Side-chain swaps in a nanobody against a PaaI family thioesterase

The surface covered by the nanobody lay on a PaaI family thioesterase from Nocardioidaceae. It took in the start of the target's chain, helices bearing both charged and hydrophobic side chains, and a neighbouring strand. No experiments stand behind this account: all structures and binding outcomes were computed.

Target sequence: MTTDRRADVVRAVFDLPLHRSLGLRPVADGDPSAGVELPVSEGTVNPSAVLHGGLVPLLLDVTCFLRLLEDLPEGSHAVTVSTSSSIIAAAREGDVVRCTAQVDRLGRTHAFLSAEVRVGDKVVATGQVVKAVVPG

Starting nanobody sequence: QVQLVESGGGLVQAGGSLRLSCAASGFTFSAFEMGWYRQAPGKQRELVAAIGASGSADYADFVEGRFTISRGNAKNTVYLQMNSLSVEDTAVYYCATMIVDFFRGIHDYWGQGTQVTVSS

Here is the predicted structure of the unmutated complex.
Amino acid sequence: MTTDRRADVVRAVFDLPLHRSLGLRPVADGDPSAGVELPVSEGTVNPSAVLHGGLVPLLLDVTCFLRLLEDLPEGSHAVTVSTSSSIIAAAREGDVVRCTAQVDRLGRTHAFLSAEVRVGDKVVATGQVVKAVVPG
Amino acid sequence: QVQLVESGGGLVQAGGSLRLSCAASGFTFSAFEMGWYRQAPGKQRELVAAIGASGSADYADFVEGRFTISRGNAKNTVYLQMNSLSVEDTAVYYCATMIVDFFRGIHDYWGQGTQVTVSS
């Protein structure tokens, strides 16, 4: 824990063992709200050699958490209430998927976000995440 | 339940050394940064050292190379080796961690502290 609590939180997200083993990384160093990337590799594919669909909710949740962190008041944080996703296309072994999110509404007690998972211009998945805003 | 228990404090003469330990339980120790803080009477609590999950360490400027933070993940323990102690190092030393949980939020945990007293 350092003097920059937001940086500490971001570092903790990317240092989690699961996230490191999946190869999860920010799209832009120094700006985690810009989204995350995940390689489609032996450790992230299903038996058909495409991105395991179970990783889509993980991508949505991490991405929305980091995006919302930019907009939250100092000392507050957010917890996941619900997620939903639609898988639209395959990402194949060798691809790098990128997940980005936007804040559709930030209210006093709840935040509503939408997110997309892409390979280049191809939309692989879409989703929505609702977070409860909790005082810190 | 997260618990952090410090030990190794005590009375030491100036110029001496102490090794603090913090036994951690109730969370995935290897996944989170661990920190040592201190609070002298009448002063605000201040960071002494932190060690990341990867093992990288950070130190406050006042440490000036005298202290070393380390972690033993097999024993769920973080250490602070304190050398060349001076009276200004007299304080209660606390072990701390921050846990990020997407379903429960961000939570800080602190030990009860261990007293370090440096006599001239």
């Amino acid at each position: 824990m350092t003097t920059d609590r937001r940086a500490d939180v971001v570092r903790a997200v990317f240092d989690l063992p699961l996230h490191r083993s999946l190869g999860l990384r920010p799209v832009a160093d120094g700006d985690p709200s810009a989204g995350v990337e995940l390689p489609v590799s032996e450790g992230t594919v299903n038996p058909s050699a495409v991105l395991h669909g179970g990783l889509v909710p993980l991508l949505l949740d991490v991405t929305c958490f980091l995006r919302l962190l930019e907009d939250l008041p100092e000392g507050s944080h957010a917890v996941t209430v619900s997620t939903s996703s639609s898988i639209i296309a395959a990402a194949r072994e060798g691809d790098v998927v990128r997940c980005t999110a936007q804040v559709d509404r930030l209210g006093r007690t709840h935040a509503f976000l939408s997110a997309e998972v892409r390979v280049g211009d191809k939309v692989v998945a879409t989703g929505q995440v609702v977070k409860a805003v909790v005082p810190g | 339940q997260v618990q952090l228990v410090e030990s190794g404090g005590g009375l030491v003469q100036a110029g001496g050394s102490l090794r603090l330990s913090c036994a951690a339980s109730g969370f995935t120790f290897s996944a989170f940064e661990m920190g040592w803080y201190r609070q002298a009477p009448g002063k605000q609590r201040e960071l002494v050292a932190a060690i990341g999950a990867s093992g990288s360490a950070d130190y406050a400027d006042f440490v000036e190379g005298r202290f070393t933070i380390s972690r033993g993940n097999a024993k769920n323990t973080v250490y602070l080796q304190m050398n060349s102690l001076s009276v200004e190092d007299t304080a209660v030393y606390y072990c701390a961690t921050m846990i990020v949980d997407f379903f429960r939020g961000i939570h800080d945990y602190w030990g009860q502290g261990t007293q370090v007293t440096v006599s001239s």

Each mutant was made from the incumbent, the best design up to that point, and compared with it. All swaps were in the nanobody, whose binding loops are called CDR1, CDR2 and CDR3.

Phe102 to Asn together with Gly105 to Tyr, both in CDR3, sharply decreased predicted affinity. Phe102 had rested against the target's Val13, His19, Asp61, Val62 and Phe65 and paired its backbone with that of Thr80, while Gly105 had grazed the target's strand. The mutant could not be placed reliably. Losing the ring or crowding the strand could each have been responsible.

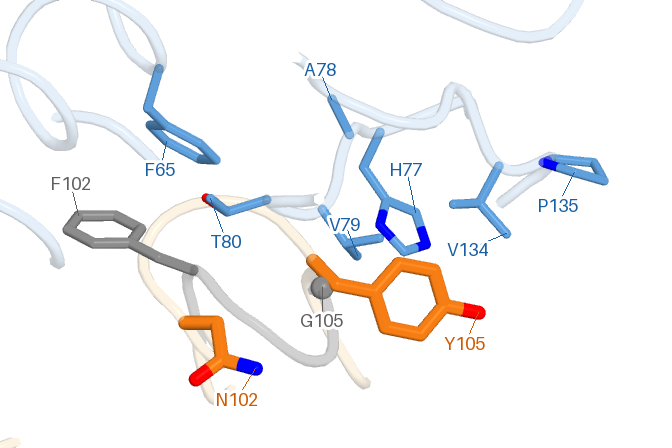
Phe102 to Asn and Gly105 to Tyr are overlaid on the earlier pose, with old side chains gray, new ones orange and target residues, including Phe65 and His77 to Thr80, blue. The close-ups each come from a single predicted structure, whose polar contacts are dashed; the text follows the consensus of the predictions, so the two can differ.

Gly52 to Leu, in CDR2, was predicted to strengthen binding. Glycine had made no lasting contact, whereas leucine lay against the target's Arg11, probably using the hydrocarbon stem of that charged side chain as a packing surface. This mutant became the incumbent.

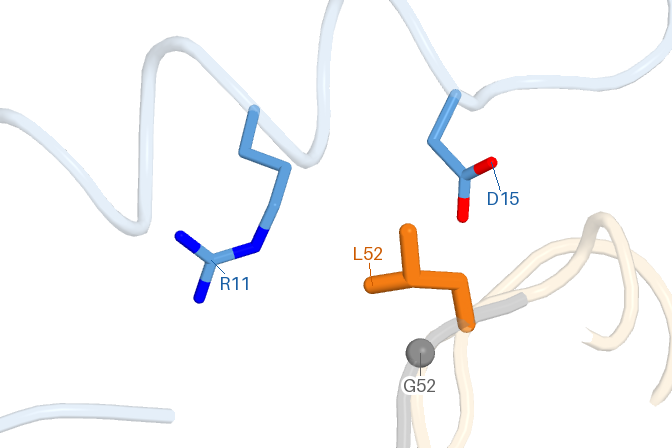
Gly52 to Leu is shown with the target's Arg11 and Asp15.

Glu33 to Asp, in CDR1, left predicted affinity about level and was not kept. The shorter acid preserved the salt bridge to the target's Arg11 but sat near the like charges of Asp8 and Asp15. Elsewhere CDR1 gained some packing and Phe102 lost a hydrogen bond to the target's Thr80, so gains and losses may have cancelled.

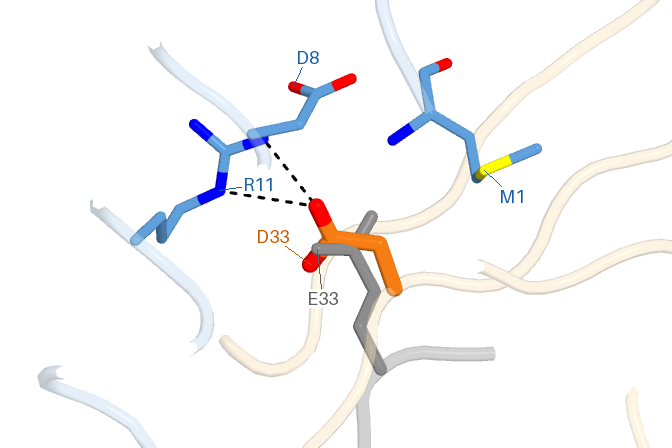
Glu33 to Asp is shown with the target's Met1, Asp8 and Arg11.

With Phe102 to Asp, the nanobody scored far below the incumbent. The ring's packing on the target's Val13, Asp61, Val62 and Phe65 gave way to an uncertain binding mode. A short carboxylate presumably suited this site poorly, since it was largely hydrophobic and already held an acid.

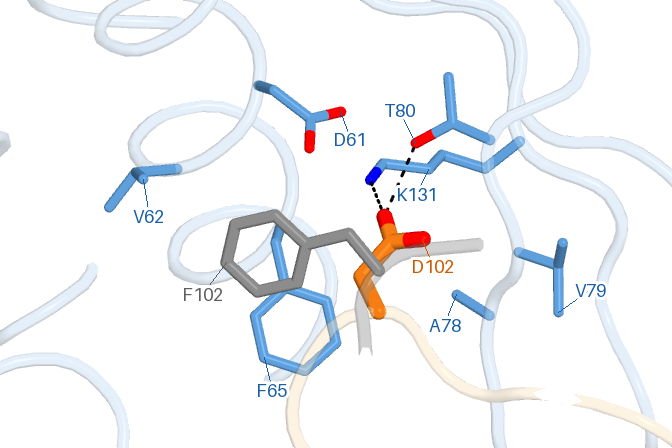
Phe102 to Asp appears among the target's Asp61, Val62, Phe65 and Thr80.

Pairing Ala53 to Gly in CDR2 with Ile106 to Val in CDR3 made binding much less likely, by the model. The Ala53 backbone had hydrogen-bonded to the target's Asp15, and Ile106 had covered the target's Val9, Phe65 and His77. No dependable complex emerged. A looser CDR2 and thinner hydrophobic packing were both plausible causes.

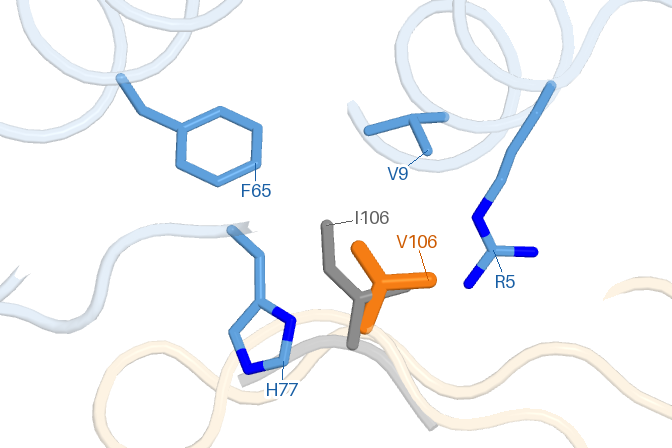
Ile106 to Val is overlaid on the earlier pose beside the target's Val9, Phe65 and His77.

Glu33 to Pro increased predicted affinity and was carried forward. The salt bridge to the target's Arg11 was replaced by packing on its Ala12. The nanobody's Val100 lost contact with that alanine, while Ser54 gained a hydrogen bond to the target's Asp15. The salt bridge was apparently dispensable, perhaps because nearby target acids had offset its benefit.

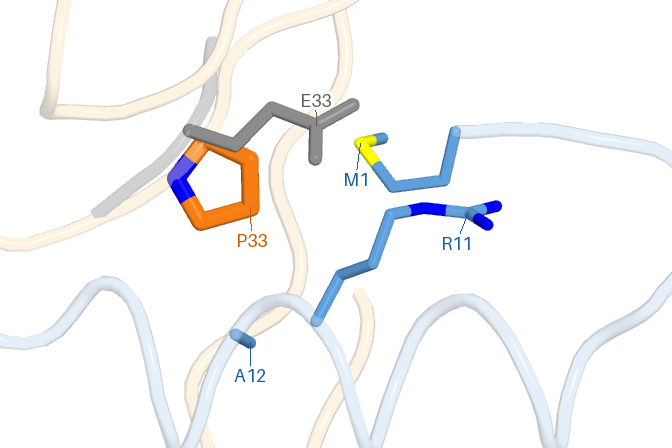
Glu33 to Pro is shown with the target's Met1, Arg11 and Ala12.

Met98 to Asn, in CDR3, was predicted to weaken binding greatly. Methionine had stretched across the target's Met1, Asp8 and Val9, and without it the nanobody had no well-defined placement. Asparagine was probably too short and polar to fill the same space.

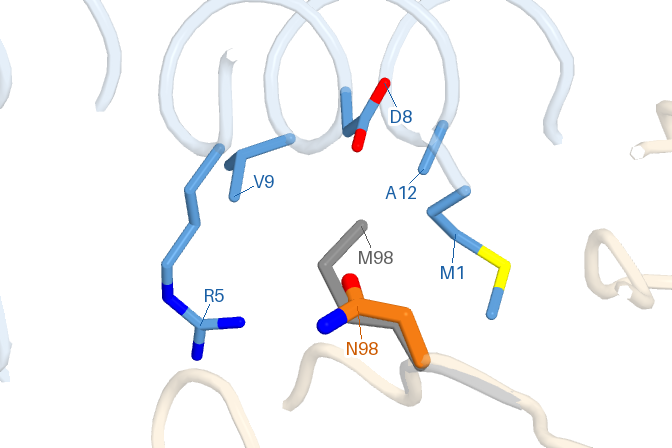
Met98 to Asn is overlaid on the earlier pose near the target's Met1, Asp8 and Val9.

Ala96 to Phe, at the base of CDR3, scored about even with the incumbent, which stayed in place. The ring packed against the target's Met1, which alanine had only brushed. Chain ends are often mobile, so extra contact there may have been worth little.

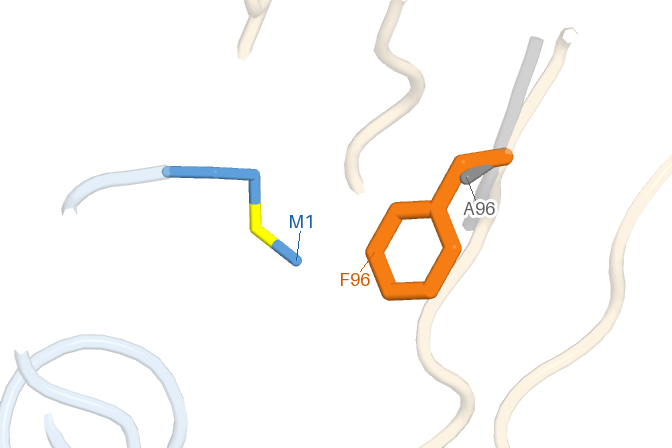
Ala96 to Phe is shown beside the target's Met1.

When Thr97 to Asn was combined with Phe103 to Ala in CDR3, predicted affinity fell steeply. Position 97 skimmed the target's Met1 both before and after. At position 103, packing on the target's Thr80 dwindled to a faint touch on Val79 and Thr80. That suggested the missing ring as the cause, although neither swap was tested alone.

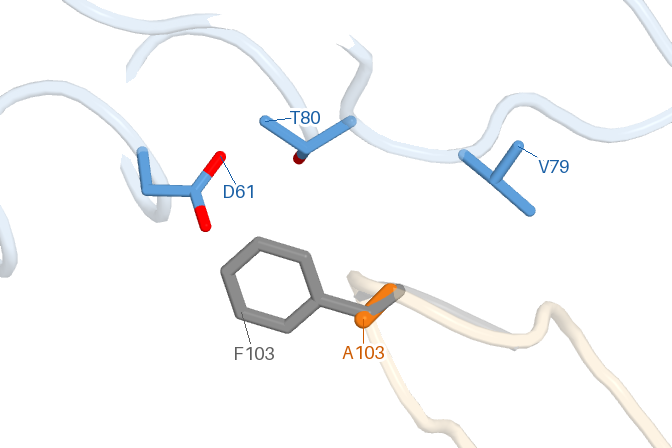
Phe103 to Ala is shown with the target's Asp61, Val79 and Thr80.

Ala53 to Asn left the nanobody far less likely to bind, by the model. Alanine had offered a backbone hydrogen bond to the target's Asp15, and the mutant's position was too uncertain to assign contacts. Asparagine can make the same backbone bond, so its side chain may have crowded the site or altered the loop's shape.

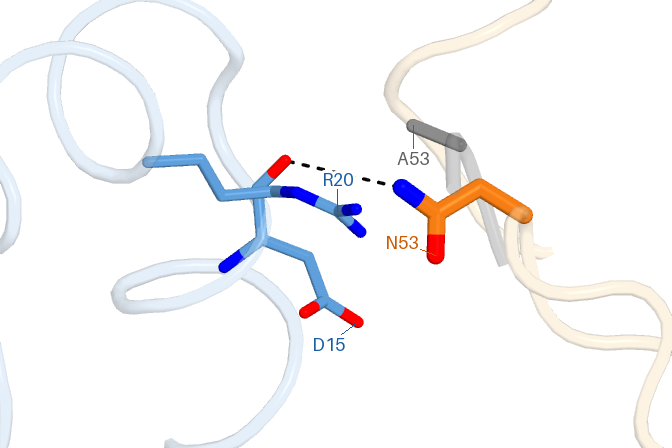
Ala53 to Asn appears beside the target's Asp15 and Arg20.

Phe103 to Tyr scored above the incumbent and replaced it. The ring still lay on the target's Thr80, and the residue now also hydrogen-bonded to the target's Asp61. The added hydroxyl seemed to supply a polar partner without sacrificing aromatic packing.

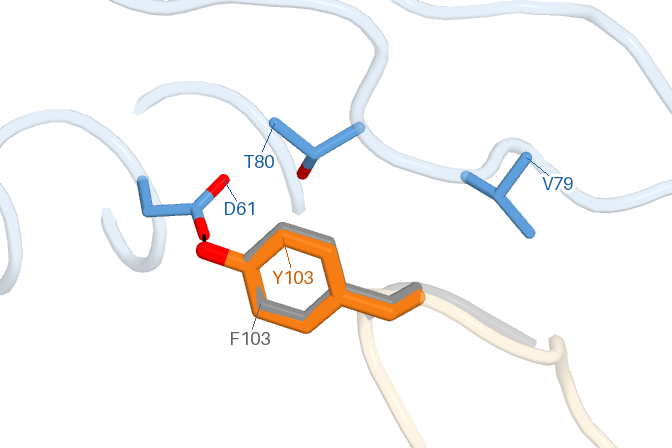
Phe103 to Tyr is shown with the target's Asp61, Val79 and Thr80.

Gly105 to Asn brought a large decrease in predicted affinity. Glycine had made only glancing contact with the target's His77 and Val79, yet the mutant found no convincing fit. The loop may have needed glycine's small size or its unusual backbone angles, a reading consistent with the earlier mutant carrying tyrosine here.

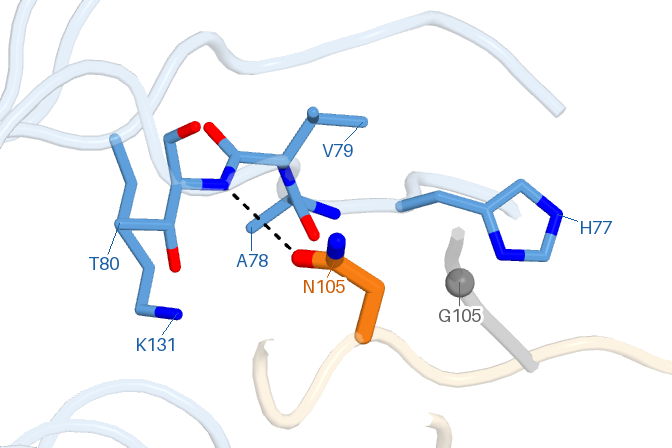
Gly105 to Asn is shown with the target's His77 to Thr80 and Lys131.

Phe32 to Thr, in CDR1, was predicted to strengthen binding and was retained. In the incumbent the ring only just reached the target's Leu16, and threonine made no persistent contact at all. The contacts did not explain the gain.

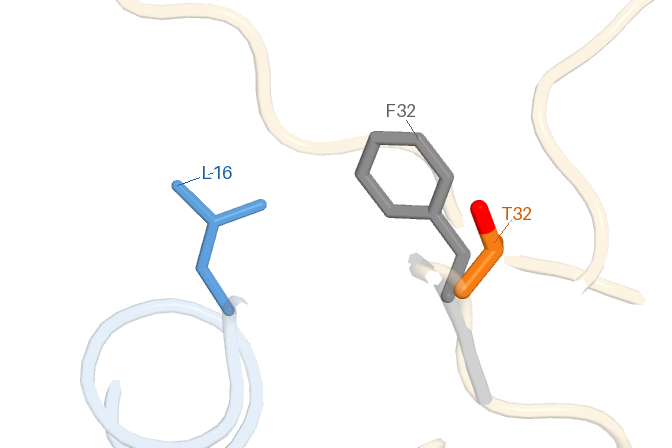
Phe32 to Thr is shown with the target's Leu16.

Leu52 to Arg scored below the incumbent. Leucine had by then settled against the target's Asp15, whereas arginine lay along the target's Arg11, bringing positive charges together. The nanobody also lost backbone hydrogen bonds from Ala53 and Ser54 to Asp15, and the contact of framework Leu47 with the target's Thr2. Repulsion may have shifted CDR2.

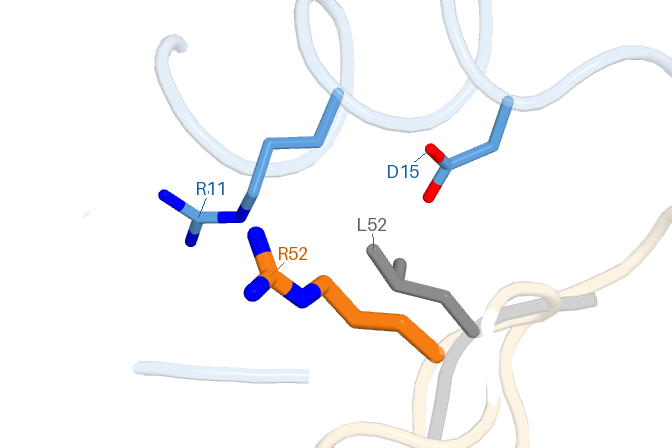
Leu52 to Arg appears with the target's Arg11 and Asp15.

Thr32 to Asn with Pro33 to Ala increased predicted affinity, and both swaps were kept. Position 32 still had no steady partner, and position 33 traded a light touch on the target's Ala12 for one on Asp15. Leu52 regained packing on the target's Arg11, while Ser54 lost a hydrogen bond to Asp15. The benefit may have been indirect and could not be assigned to either swap.

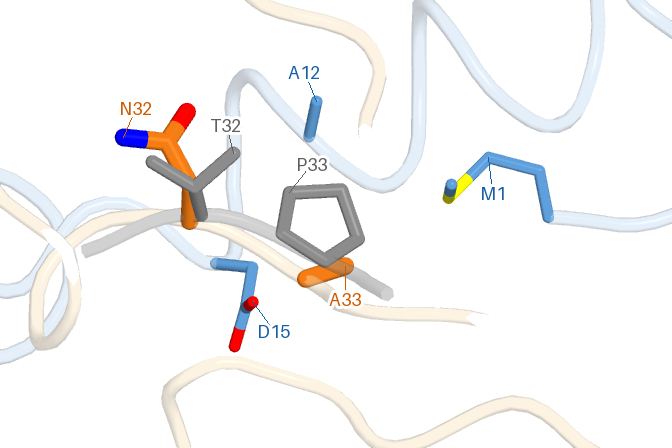
Thr32 to Asn and Pro33 to Ala are shown with the target's Met1, Ala12 and Asp15.

Ala31 to Leu, in CDR1, was predicted to weaken binding severely. Leucine kept alanine's contact with the target's Pro17 and also reached Leu16. Ser54 exchanged packing on the target's Arg20 for a hydrogen bond to Asp15, and Ile106 gained contact with the target's Phe65. These changes did not account for so large a drop, and a fuller interface here did not mean a better prediction.

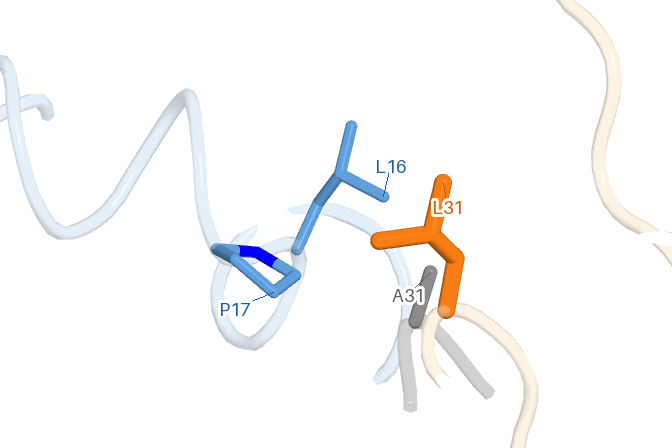
Ala31 to Leu is shown beside the target's Leu16 and Pro17.

The best design overall carried Phe32 to Asn, Glu33 to Ala, Gly52 to Leu and Phe103 to Tyr. It scored far above the starting nanobody, and its interface was modelled with confidence.

Final nanobody sequence: QVQLVESGGGLVQAGGSLRLSCAASGFTFSANAMGWYRQAPGKQRELVAAILASGSADYADFVEGRFTISRGNAKNTVYLQMNSLSVEDTAVYYCATMIVDFYRGIHDYWGQGTQVTVSS

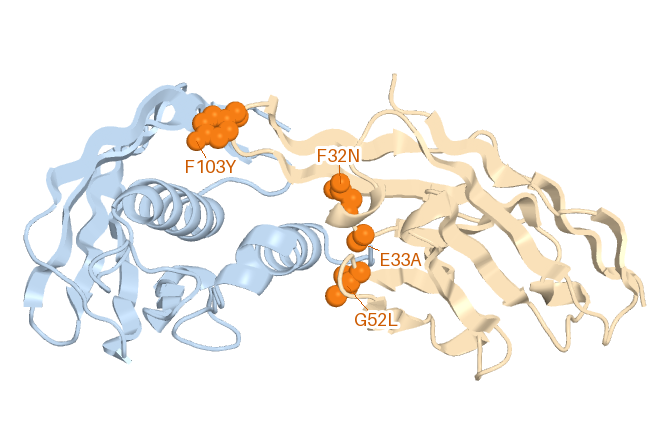
The whole final complex has the target in pale blue, the nanobody in pale orange and the side chains that differ from the start as orange spheres.

The predictions favored a binder anchored by a largely hydrophobic CDR3. Met98, Val100 and Ile106 gathered around the target's Val9, and Phe102 covered its Val13, Val62 and Phe65 while pairing with the Thr80 backbone. Tyr103 offered a ring to Thr80 and a hydroxyl to the target's Asp61, and Asp108 formed a salt bridge with the target's Arg5. In CDR2, the preference was for leucine at 52 against the target's Arg11 and Asp15, with the backbones of Ala53 and Ser54 bonded to that aspartate. Framework Tyr37, Leu47 and Ala50 covered the target's Met1.

Around this core, the predictions favored small residues, with alanine at nanobody positions 31, 33 and 53, glycine at 105 and a small polar side chain at 32. They argued against short polar replacements at 98 or 102, an acid at 33, a positive charge at 52, and added bulk at 31, 53 or 105.